Nanobody variants against ribosomal protein bS20

The surface covered by this nanobody was a largely helical patch of the small ribosomal subunit protein bS20 from Synechococcus sp., where hydrophobic side chains lay among glutamines and serines. None of the binders we will discuss was made or assayed, so structures and binding effects alike were computed.

The target sequence: MPRIKSAIKRVKIAERNRLRNKATKAMVRALMKKVTSLSSAYAANPQPETLQEIQAAMSAAFSRIDKAAKTGVLHKNTAARRKARLSRIVQRSLAATSAS

The starting nanobody: EVQLVESGGGLVQAGGSLRLFCAASGFTFDNYLMAWLRQAPGKRREWVADILFEGITRYADSVKDRFTISRDNAKNTVSLQMNSLKPEDTAIYFCARGGRYGRRSSLSRVAWYSYWGQGTQVTVSS

This is the structural model for those sequences.
């Protein structure tokens, strides 16, 4: 006797979880792209507004990456590498402009 | 309400060191660019260093390689380690928070900062 109702419920739960994890990863990617885009804009035309936007976008990106690691959507090593990459990207854009 | 409280100033001999501290409250500390500014007697306030989220730093040329800015986002604090102090470093030092989005561009770097504390006096004797 097949347990079709139980299998259907497990498929629905698995699909809901897959979609939520996909959305989390997409949000992390979007925030990382925002930091990268703002960093490129700052390097080309250094403005105080762009630097504050970088600061806020980094904070949001780190928060989302940490949440993804806490919930198991990202492995802790992946989360650490992504945060380090963001820091390097921003640091390079600051080094490409005058430090004064 | 935004509060920035500086401490750690004092009198020190040239070549000496001091460490300044800033306690921040009344805002979401992690979201803001933080800085140290200073004002020497008879001079305009000048930018010394700033620090982005996660410790990305910039320094004025006059203090580069001698001063180190740091932040602790868990404790809402900013620090300034000052080494190899010179008499020209004598000033009131202010902890400062960056302005919000939408401020006008092309201003001096001091004008990026909208809030600062009461300051702490650093005096370097020769």
């Amino acid at each position: 006797m097949p347990r079709i109702k139980s299998a259907i419920k497990r498929v629905k739960i698995a699909e809901r979880n897959r979609l939520r994890n996909k959305a989390t990863k997409a949000m992390v990617r979007a925030l990382m792209k925002k930091v990268t885009s703002l960093s490129s804009a700052y390097a080309a035309n250094p403005q105080p507004e762009t630097l504050q936007e970088i600061q806020a976008a980094m904070s949001a990106a780190f928060s989302r990456i940490d949440k993804a690691a806490k919930t198991g959507v990202l492995h802790k090593n992946t989360a650490a590498r992504r945060k380090a990459r963001l820091s390097r990207i921003v640091q390079r854009s600051l080094a490409a402009t005058s430090a004064s | 309400e935004v509060q920035l409280v500086e401490s750690g100033g004092g009198l020190v001999q040239a070549g000496g060191s001091l460490r300044l501290f800033c306690a921040a409250s009344g805002f979401t500390f992690d979201n803001y660019l933080m800085a140290w500014l200073r004002q020497a007697p008879g001079k305009r306030r000048e930018w010394v260093a700033d620090i982005l989220f996660e410790g990305i730093t910039r320094y004025a040329d006059s203090v580069k390689d001698r001063f180190t800015i740091s932040r602790d986002n868990a404790k809402n604090t900013v620090s300034l380690q000052m080494n190899s102090l010179k008499p020209e470093d004598t000033a009131i030092y202010f902890c400062a928070r960056g302005g919000r989005y939408g401020r006008r561009s092309s201003l001096s770097r001091v004008a990026w900062y909208s809030y600062w504390g009461q300051g702490t006096q650093v005096t370097v004797s020769s």

We number sequentially along each chain, without an antibody scheme, and a residue is the binder's unless we assign it to the target. Each variant was built on the running best and compared with it, and its changes were carried forward only if it took the lead.

1. We began with p.Leu52Phe in CDR2 and p.Trp112Tyr in CDR3. Both original residues rested on target Leu51, and Trp112 also met target Pro48. The predicted verdict was greatly reduced binding. No reliable pose emerged. Disturbing two neighbours of the same target leucine may have been too much, but neither change could be blamed alone.

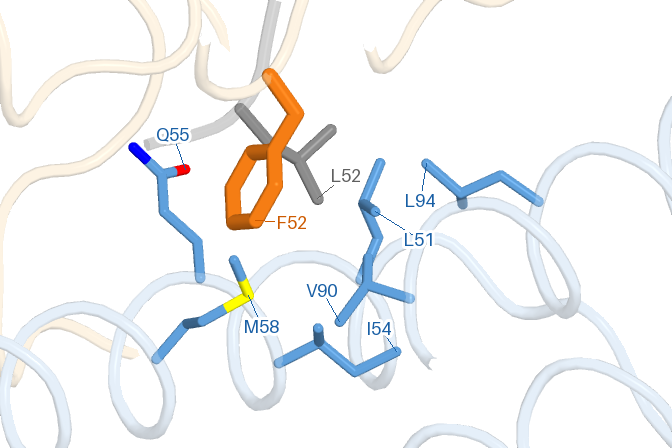
The p.Leu52Phe change near target Leu51, Met58 and Val90, with the old side chain gray, the new one orange and target residues blue. Dashes in these pictures mark polar contacts in a single prediction; the description keeps to bonds found in a majority of the models.

2. Next came p.Leu33Val, p.Gly99Asp and p.Ser106Pro. Leu33 lay against target Leu51, while Gly99 and Ser106 grazed target Gln52 and Gln47, respectively. The modelled interface was plausibly far less stable. The binder could not be placed with confidence. Losing a glycine and adding a proline both restrict a backbone, so CDR3 may have changed shape.

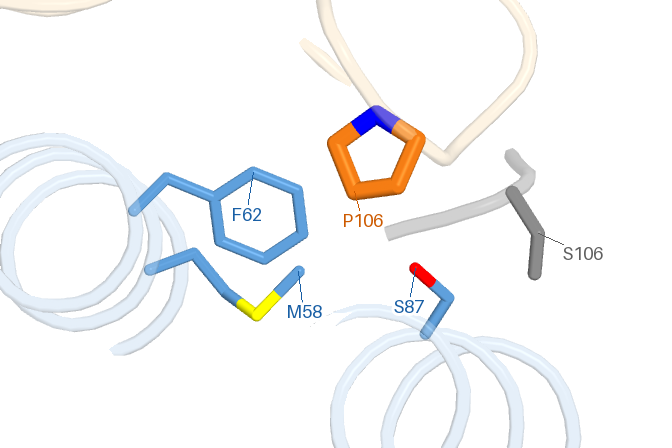
The p.Ser106Pro change with target Met58, Phe62 and Ser87, the old binder overlaid on the new pose.

3. The change p.Trp112Ser removed the indole ring that sat on target Pro48 and Leu51. The predicted complex was likely a little looser than with the running best. Serine found no lasting partner and the binder docked differently, so the small penalty may have reflected another way of binding.

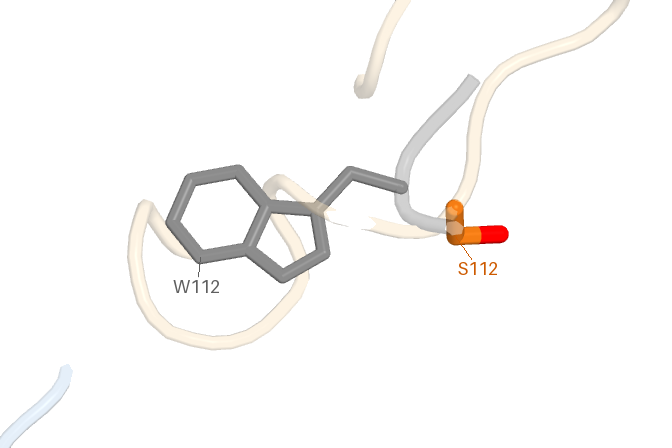
The p.Trp112Ser change, with the old binder overlaid on the new pose and no target residue close enough to draw.

4. We then had p.Leu52Met and p.Phe53Tyr. Leu52 touched target Leu51; Phe53 covered target Met58, Ser59 and Phe62 and made a backbone hydrogen bond to target Gln55. The prediction classed this variant as roughly affinity-neutral. Methionine additionally reached target Ile54, Gln55 and Val90, whereas tyrosine kept only the backbone bond. Gain and loss may have cancelled.

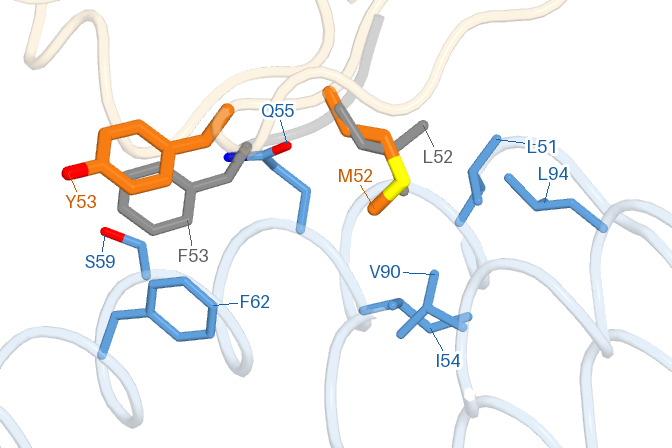
The p.Leu52Met and p.Phe53Tyr changes among target Leu51, Ile54, Gln55, Phe62 and Val90.

5. With p.Ile56Val, a side chain lying on target Ser87, Val90 and Gln91 lost a methyl group. Under this change, the computed interface became weaker. Valine no longer packed against target Gln91, and Leu33 and Leu52 let go of target Leu51. New backbone hydrogen bonds from Leu52 and Thr57 apparently did not repay the lost packing.

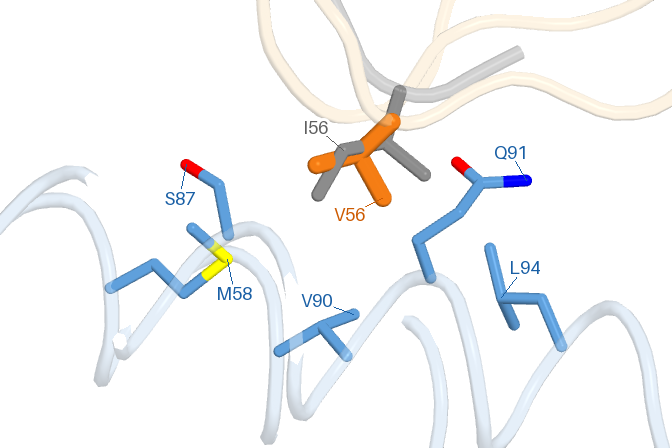
The p.Ile56Val change beside target Ser87, Val90 and Gln91.

6. The change p.Ser114Gly concerned a CDR3 residue with no persistent target contact. When it was introduced, predicted binding improved, giving a new running best. Glycine had no lasting contact either, so the contacts did not explain the gain. Extra backbone freedom might have helped the loop settle.

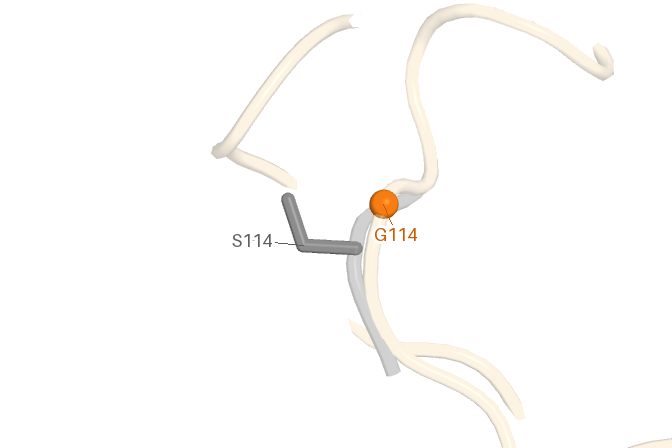
The p.Ser114Gly change, with no target residue near enough to draw.

7. In CDR1, p.Asp30Leu replaced a residue with a backbone hydrogen bond to target Gln55. The computed verdict was essentially unchanged binding. Leucine kept that bond, suggesting that the side chain mattered little at a position that engaged the target through its main chain.

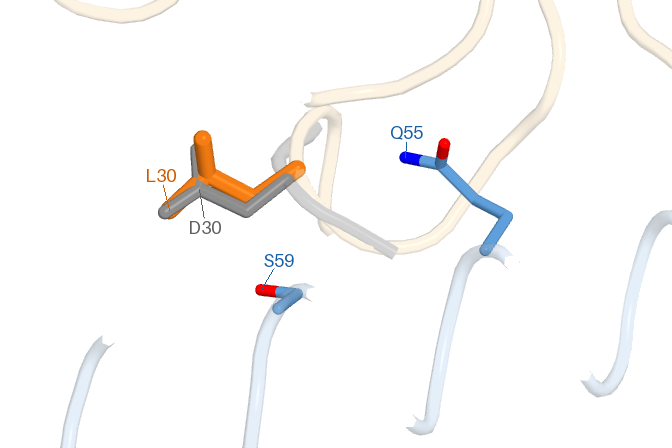
The p.Asp30Leu change beside target Gln55 and Ser59.

8. With p.Trp112Phe, we exchanged one aromatic residue for another where the binder met target Leu51. The predicted interface was plausibly much less stable, and no trustworthy pose was found. Phenylalanine lacks the indole's breadth and its NH group, yet size alone could not explain the result, since serine had cost less in a different pose.

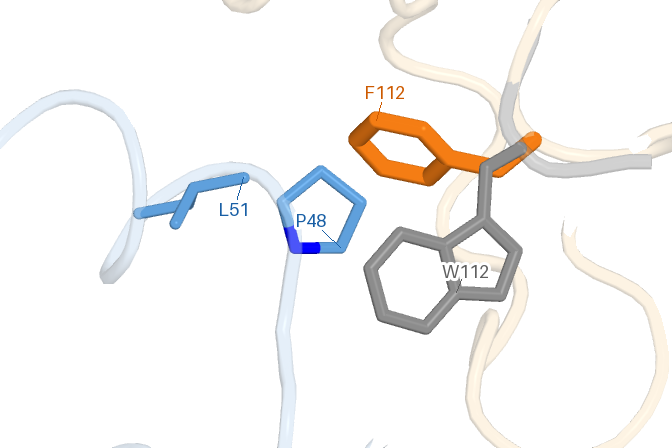
The p.Trp112Phe change with target Pro48 and Leu51, the old binder overlaid on the new pose.

9. This variant combined p.Leu33Ile, p.Ile56Val and p.Gly98Leu. Leu33 contacted target Leu51 and Gln52, Ile56 lay on target Ser87, Val90 and Gln91, and Gly98 skimmed target Gln52. The modelled complex was likely tighter, and all three changes were kept. Ile33 packed against target Leu51 and Gln55, and Leu98 against target Gln52. Val56 again lost target Gln91, which gained a backbone hydrogen bond from Thr57. Since valine alone had hurt, the benefit probably came from the other changes, perhaps from leucine filling space that glycine left empty.

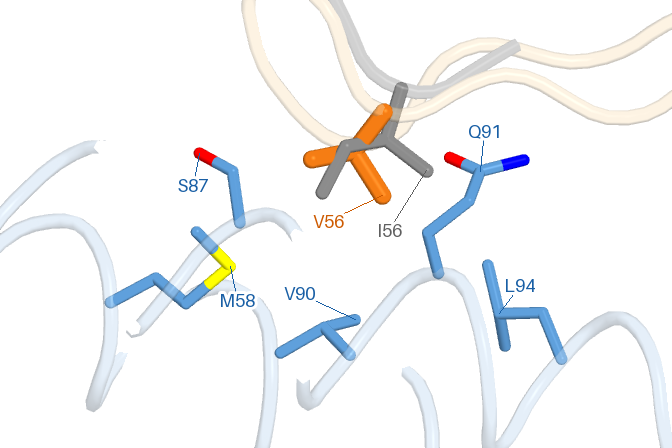
The p.Ile56Val change among target Met58, Ser87, Val90, Gln91 and Leu94.

10. Then came p.Tyr101Arg and p.Ser106Pro. Tyr101 leaned on target Pro48 and Glu49, and Ser106 brushed target Gln47. The pair was classed as slightly affinity-enhancing in the prediction and was carried forward. Neither new residue held the target steadily, but Phe53 regained its backbone bond to target Gln55 and Glu54 its contact with target Phe62. The benefit may therefore have been indirect.

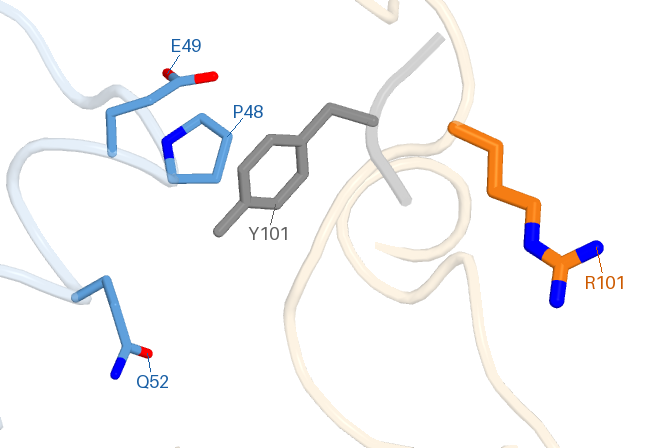
The p.Tyr101Arg change near target Pro48, Glu49 and Gln52.

11. The change p.Arg100His replaced an arginine that hydrogen-bonded to target Gln47, lay against target Pro48 and formed a salt bridge with target Glu49. Under it, the modelled interface became weaker. Histidine offered only a hydrogen bond to that glutamate. Shorter and mostly uncharged, it probably could not supply arginine's combination of reach and charge.

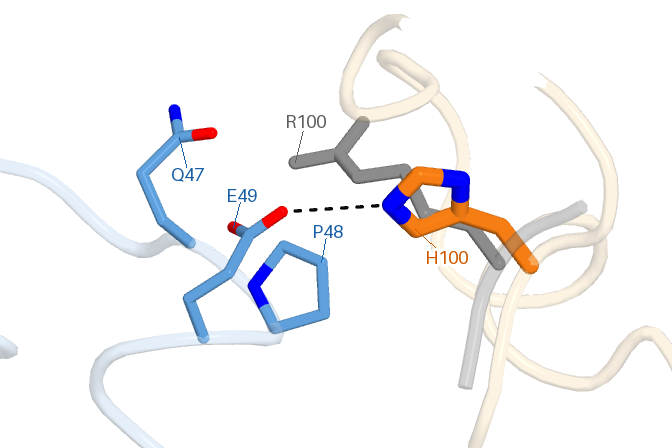
The p.Arg100His change facing target Gln47, Pro48 and Glu49.

12. We next saw p.Ile33Val, p.Glu54Asn and p.Arg100Pro together. Ile33 touched target Leu51 and Gln55, Glu54 met target Phe62, and Arg100 held target Gln47 through Glu49. When these were introduced, predicted binding declined sharply, leaving no dependable pose. Proline was a reasonable suspect, as it removed the charge and constrained the loop, though it was not tried alone.

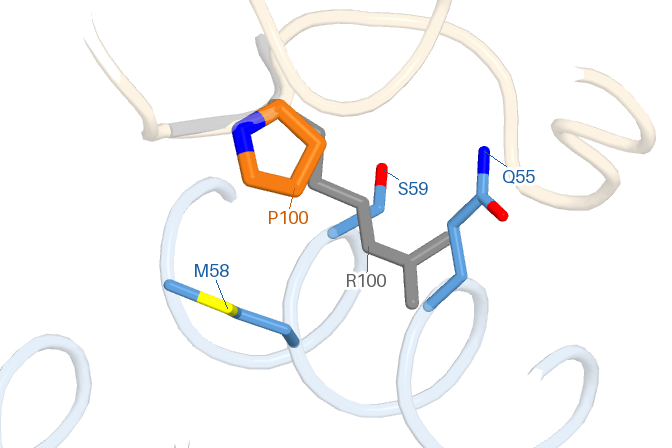
The p.Arg100Pro change with target Gln55, Met58 and Ser59, the old binder overlaid on the new pose.

13. Another combination was p.Asn31Ser, p.Glu54Asn and p.Ser105Asn. Asn31 had a backbone bond to target Gln52, Glu54 rested on target Phe62, and Ser105 had no regular partner. The predicted verdict was improved binding, and this became the running best. Ser31 added a backbone bond to target Gln55, while Asn105 stayed unengaged. Asn54 packed against target Met58 and Phe62 and hydrogen-bonded to target Ser87. A neutral amide may have suited that hydrophobic neighbourhood better than a carboxylate, although the credit belonged to the set.

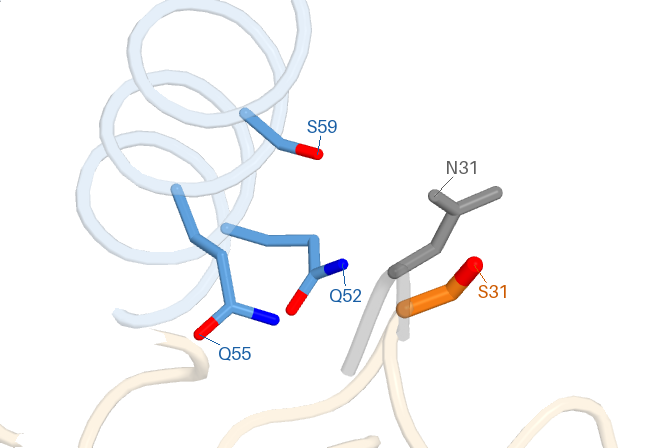
The p.Asn31Ser change beside target Gln52, Gln55 and Ser59.

14. Back in CDR1 were p.Ser31Lys and p.Ile33Val. Ser31 made backbone bonds to target Gln52 and Gln55, and Ile33 sat on target Leu51 and Gln55. The computed interface was plausibly as stable as before. Both replacements preserved those contacts, which suggested that Val33 had not by itself caused the losses in variants 2 and 12.

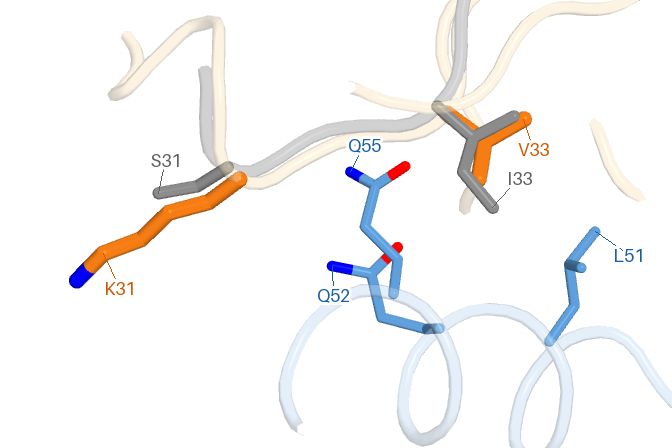
The p.Ile33Val and p.Ser31Lys changes with target Leu51, Gln52 and Gln55.

15. Here p.Arg58Ser accompanied the reversal p.Pro106Ser. Arg58 hydrogen-bonded to target Tyr42 and lay along target Leu94, while Pro106 by now touched target Pro48. The predicted complex was likely a little tighter, and both changes stayed. Ser58 only grazed target Leu94 and Ser98, and Ser106 made no sustained contact. These sparser contacts did not explain the gain.

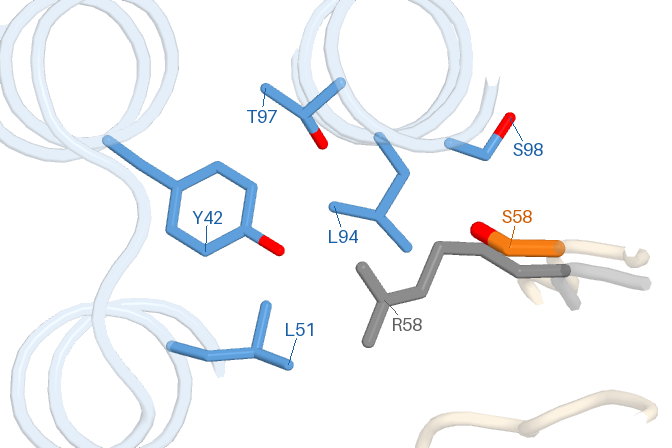
The p.Arg58Ser change near target Tyr42, Leu94 and Ser98.

16. The pair p.Phe53Tyr and p.Trp112Tyr altered two aromatic residues. Phe53 covered target Gln55, Met58, Ser59 and Phe62; Trp112 spanned target Tyr42, Pro46, Gln47, Pro48 and Leu51. The prediction classed the variant as affinity-reducing. Tyr53 lost target Phe62, as it had in variant 4. Tyr112 gained a hydrogen bond to target Tyr42 but lost target Pro46 and Gln47. Reduced coverage at either site may have outweighed the new bond.

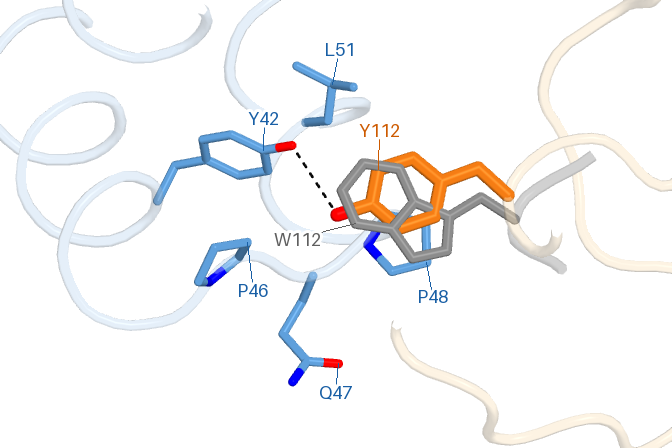
The p.Trp112Tyr change among target Tyr42, Pro46, Gln47, Pro48 and Leu51.

17. We then had p.Ser58Arg with p.Leu98Val. Ser58 lightly touched target Leu94 and Ser98, and the binder's Leu98 pressed on target Pro48 and Gln52. Under these changes, the modelled interface became much weaker. Arginine recovered its earlier contacts, but valine scarcely reached target Gln52, and Ser31 and Phe53 lost backbone bonds. Because arginine had been tolerated before, the shorter side chain at position 98 was the likelier cause.

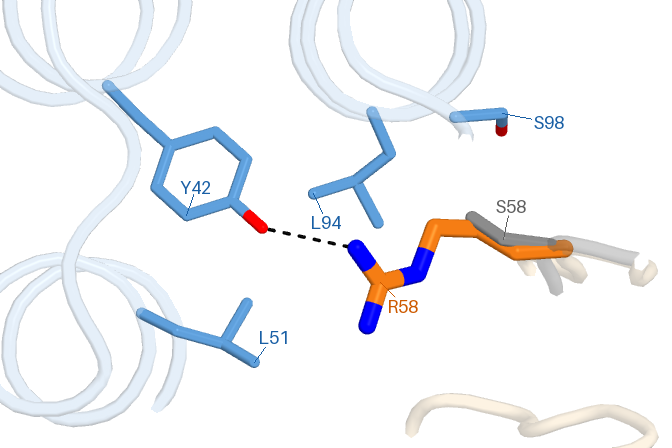
The p.Ser58Arg change near target Tyr42, Leu51, Leu94 and Ser98.

18. The changes p.Ser58Thr and p.Leu98Ser replaced the same serine near target Leu94 and the same leucine on target Pro48 and Gln52. When they were introduced, predicted binding fell steeply. Thr58 packed against target Leu94, but the binder's Ser98 had no lasting contact, and Arg100 and Trp112 each lost some packing. Leucine may thus have supported its CDR3 neighbours, though no variant isolated it.

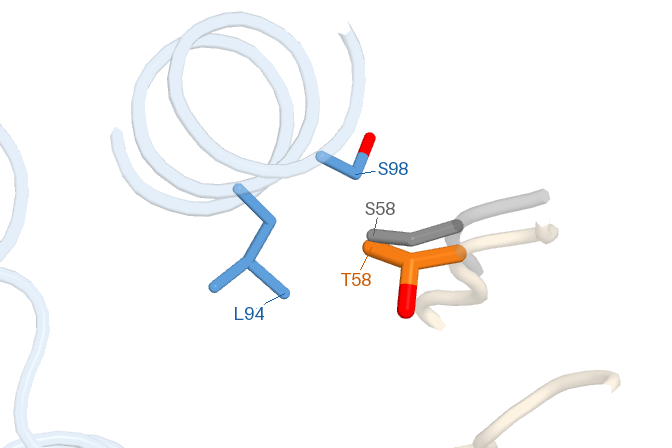
The p.Ser58Thr change beside target Leu94 and Ser98.

The overall best was variant 15, with a confidently modelled interface and far better predicted binding than the start. It carried p.Asn31Ser, p.Leu33Ile, p.Glu54Asn, p.Ile56Val, p.Arg58Ser, p.Gly98Leu, p.Tyr101Arg, p.Ser105Asn and p.Ser114Gly.

Its sequence: EVQLVESGGGLVQAGGSLRLFCAASGFTFDSYIMAWLRQAPGKRREWVADILFNGVTSYADSVKDRFTISRDNAKNTVSLQMNSLKPEDTAIYFCARLGRRGRRNSLSRVAWYGYWGQGTQVTVSS

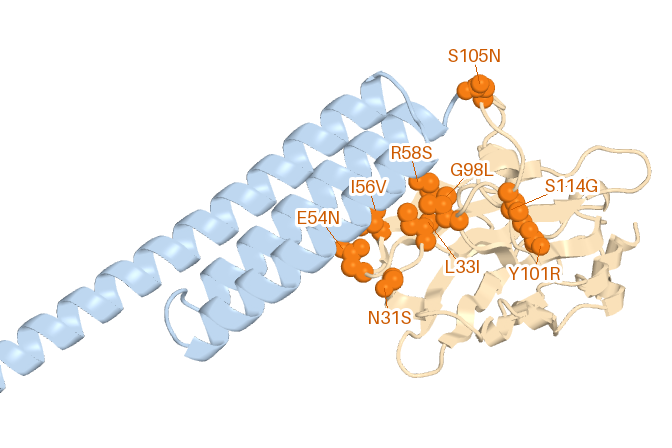
The whole final complex, with the target pale blue, the binder pale orange and side chains differing from the start as orange spheres.

So what did this target want? Around target Tyr42 through Gln52, the predictions favored three CDR3 side chains: a broad tryptophan at 112, a long, positive arginine at 100 facing target Glu49, and probably a hydrophobic residue with leucine's reach at 98.

Around target Met58 and Phe62, they favored phenylalanine at 53 and neutral asparagine at 54, both judged from combined changes. An aliphatic residue at 33 covered target Leu51, and another at 56 met target Ser87, with isoleucine preferred to valine when compared alone. Positions 31, 53 and 57 supplied backbone hydrogen bonds to target glutamines, while the side chains at 30 and 31 seemed permissive.

The predictions argued against replacing Trp112, even with another aromatic residue, against giving up Arg100, and against shortening Leu98. They also cautioned against judging by contacts alone, since glycine at 114 helped without any steady hold on the target.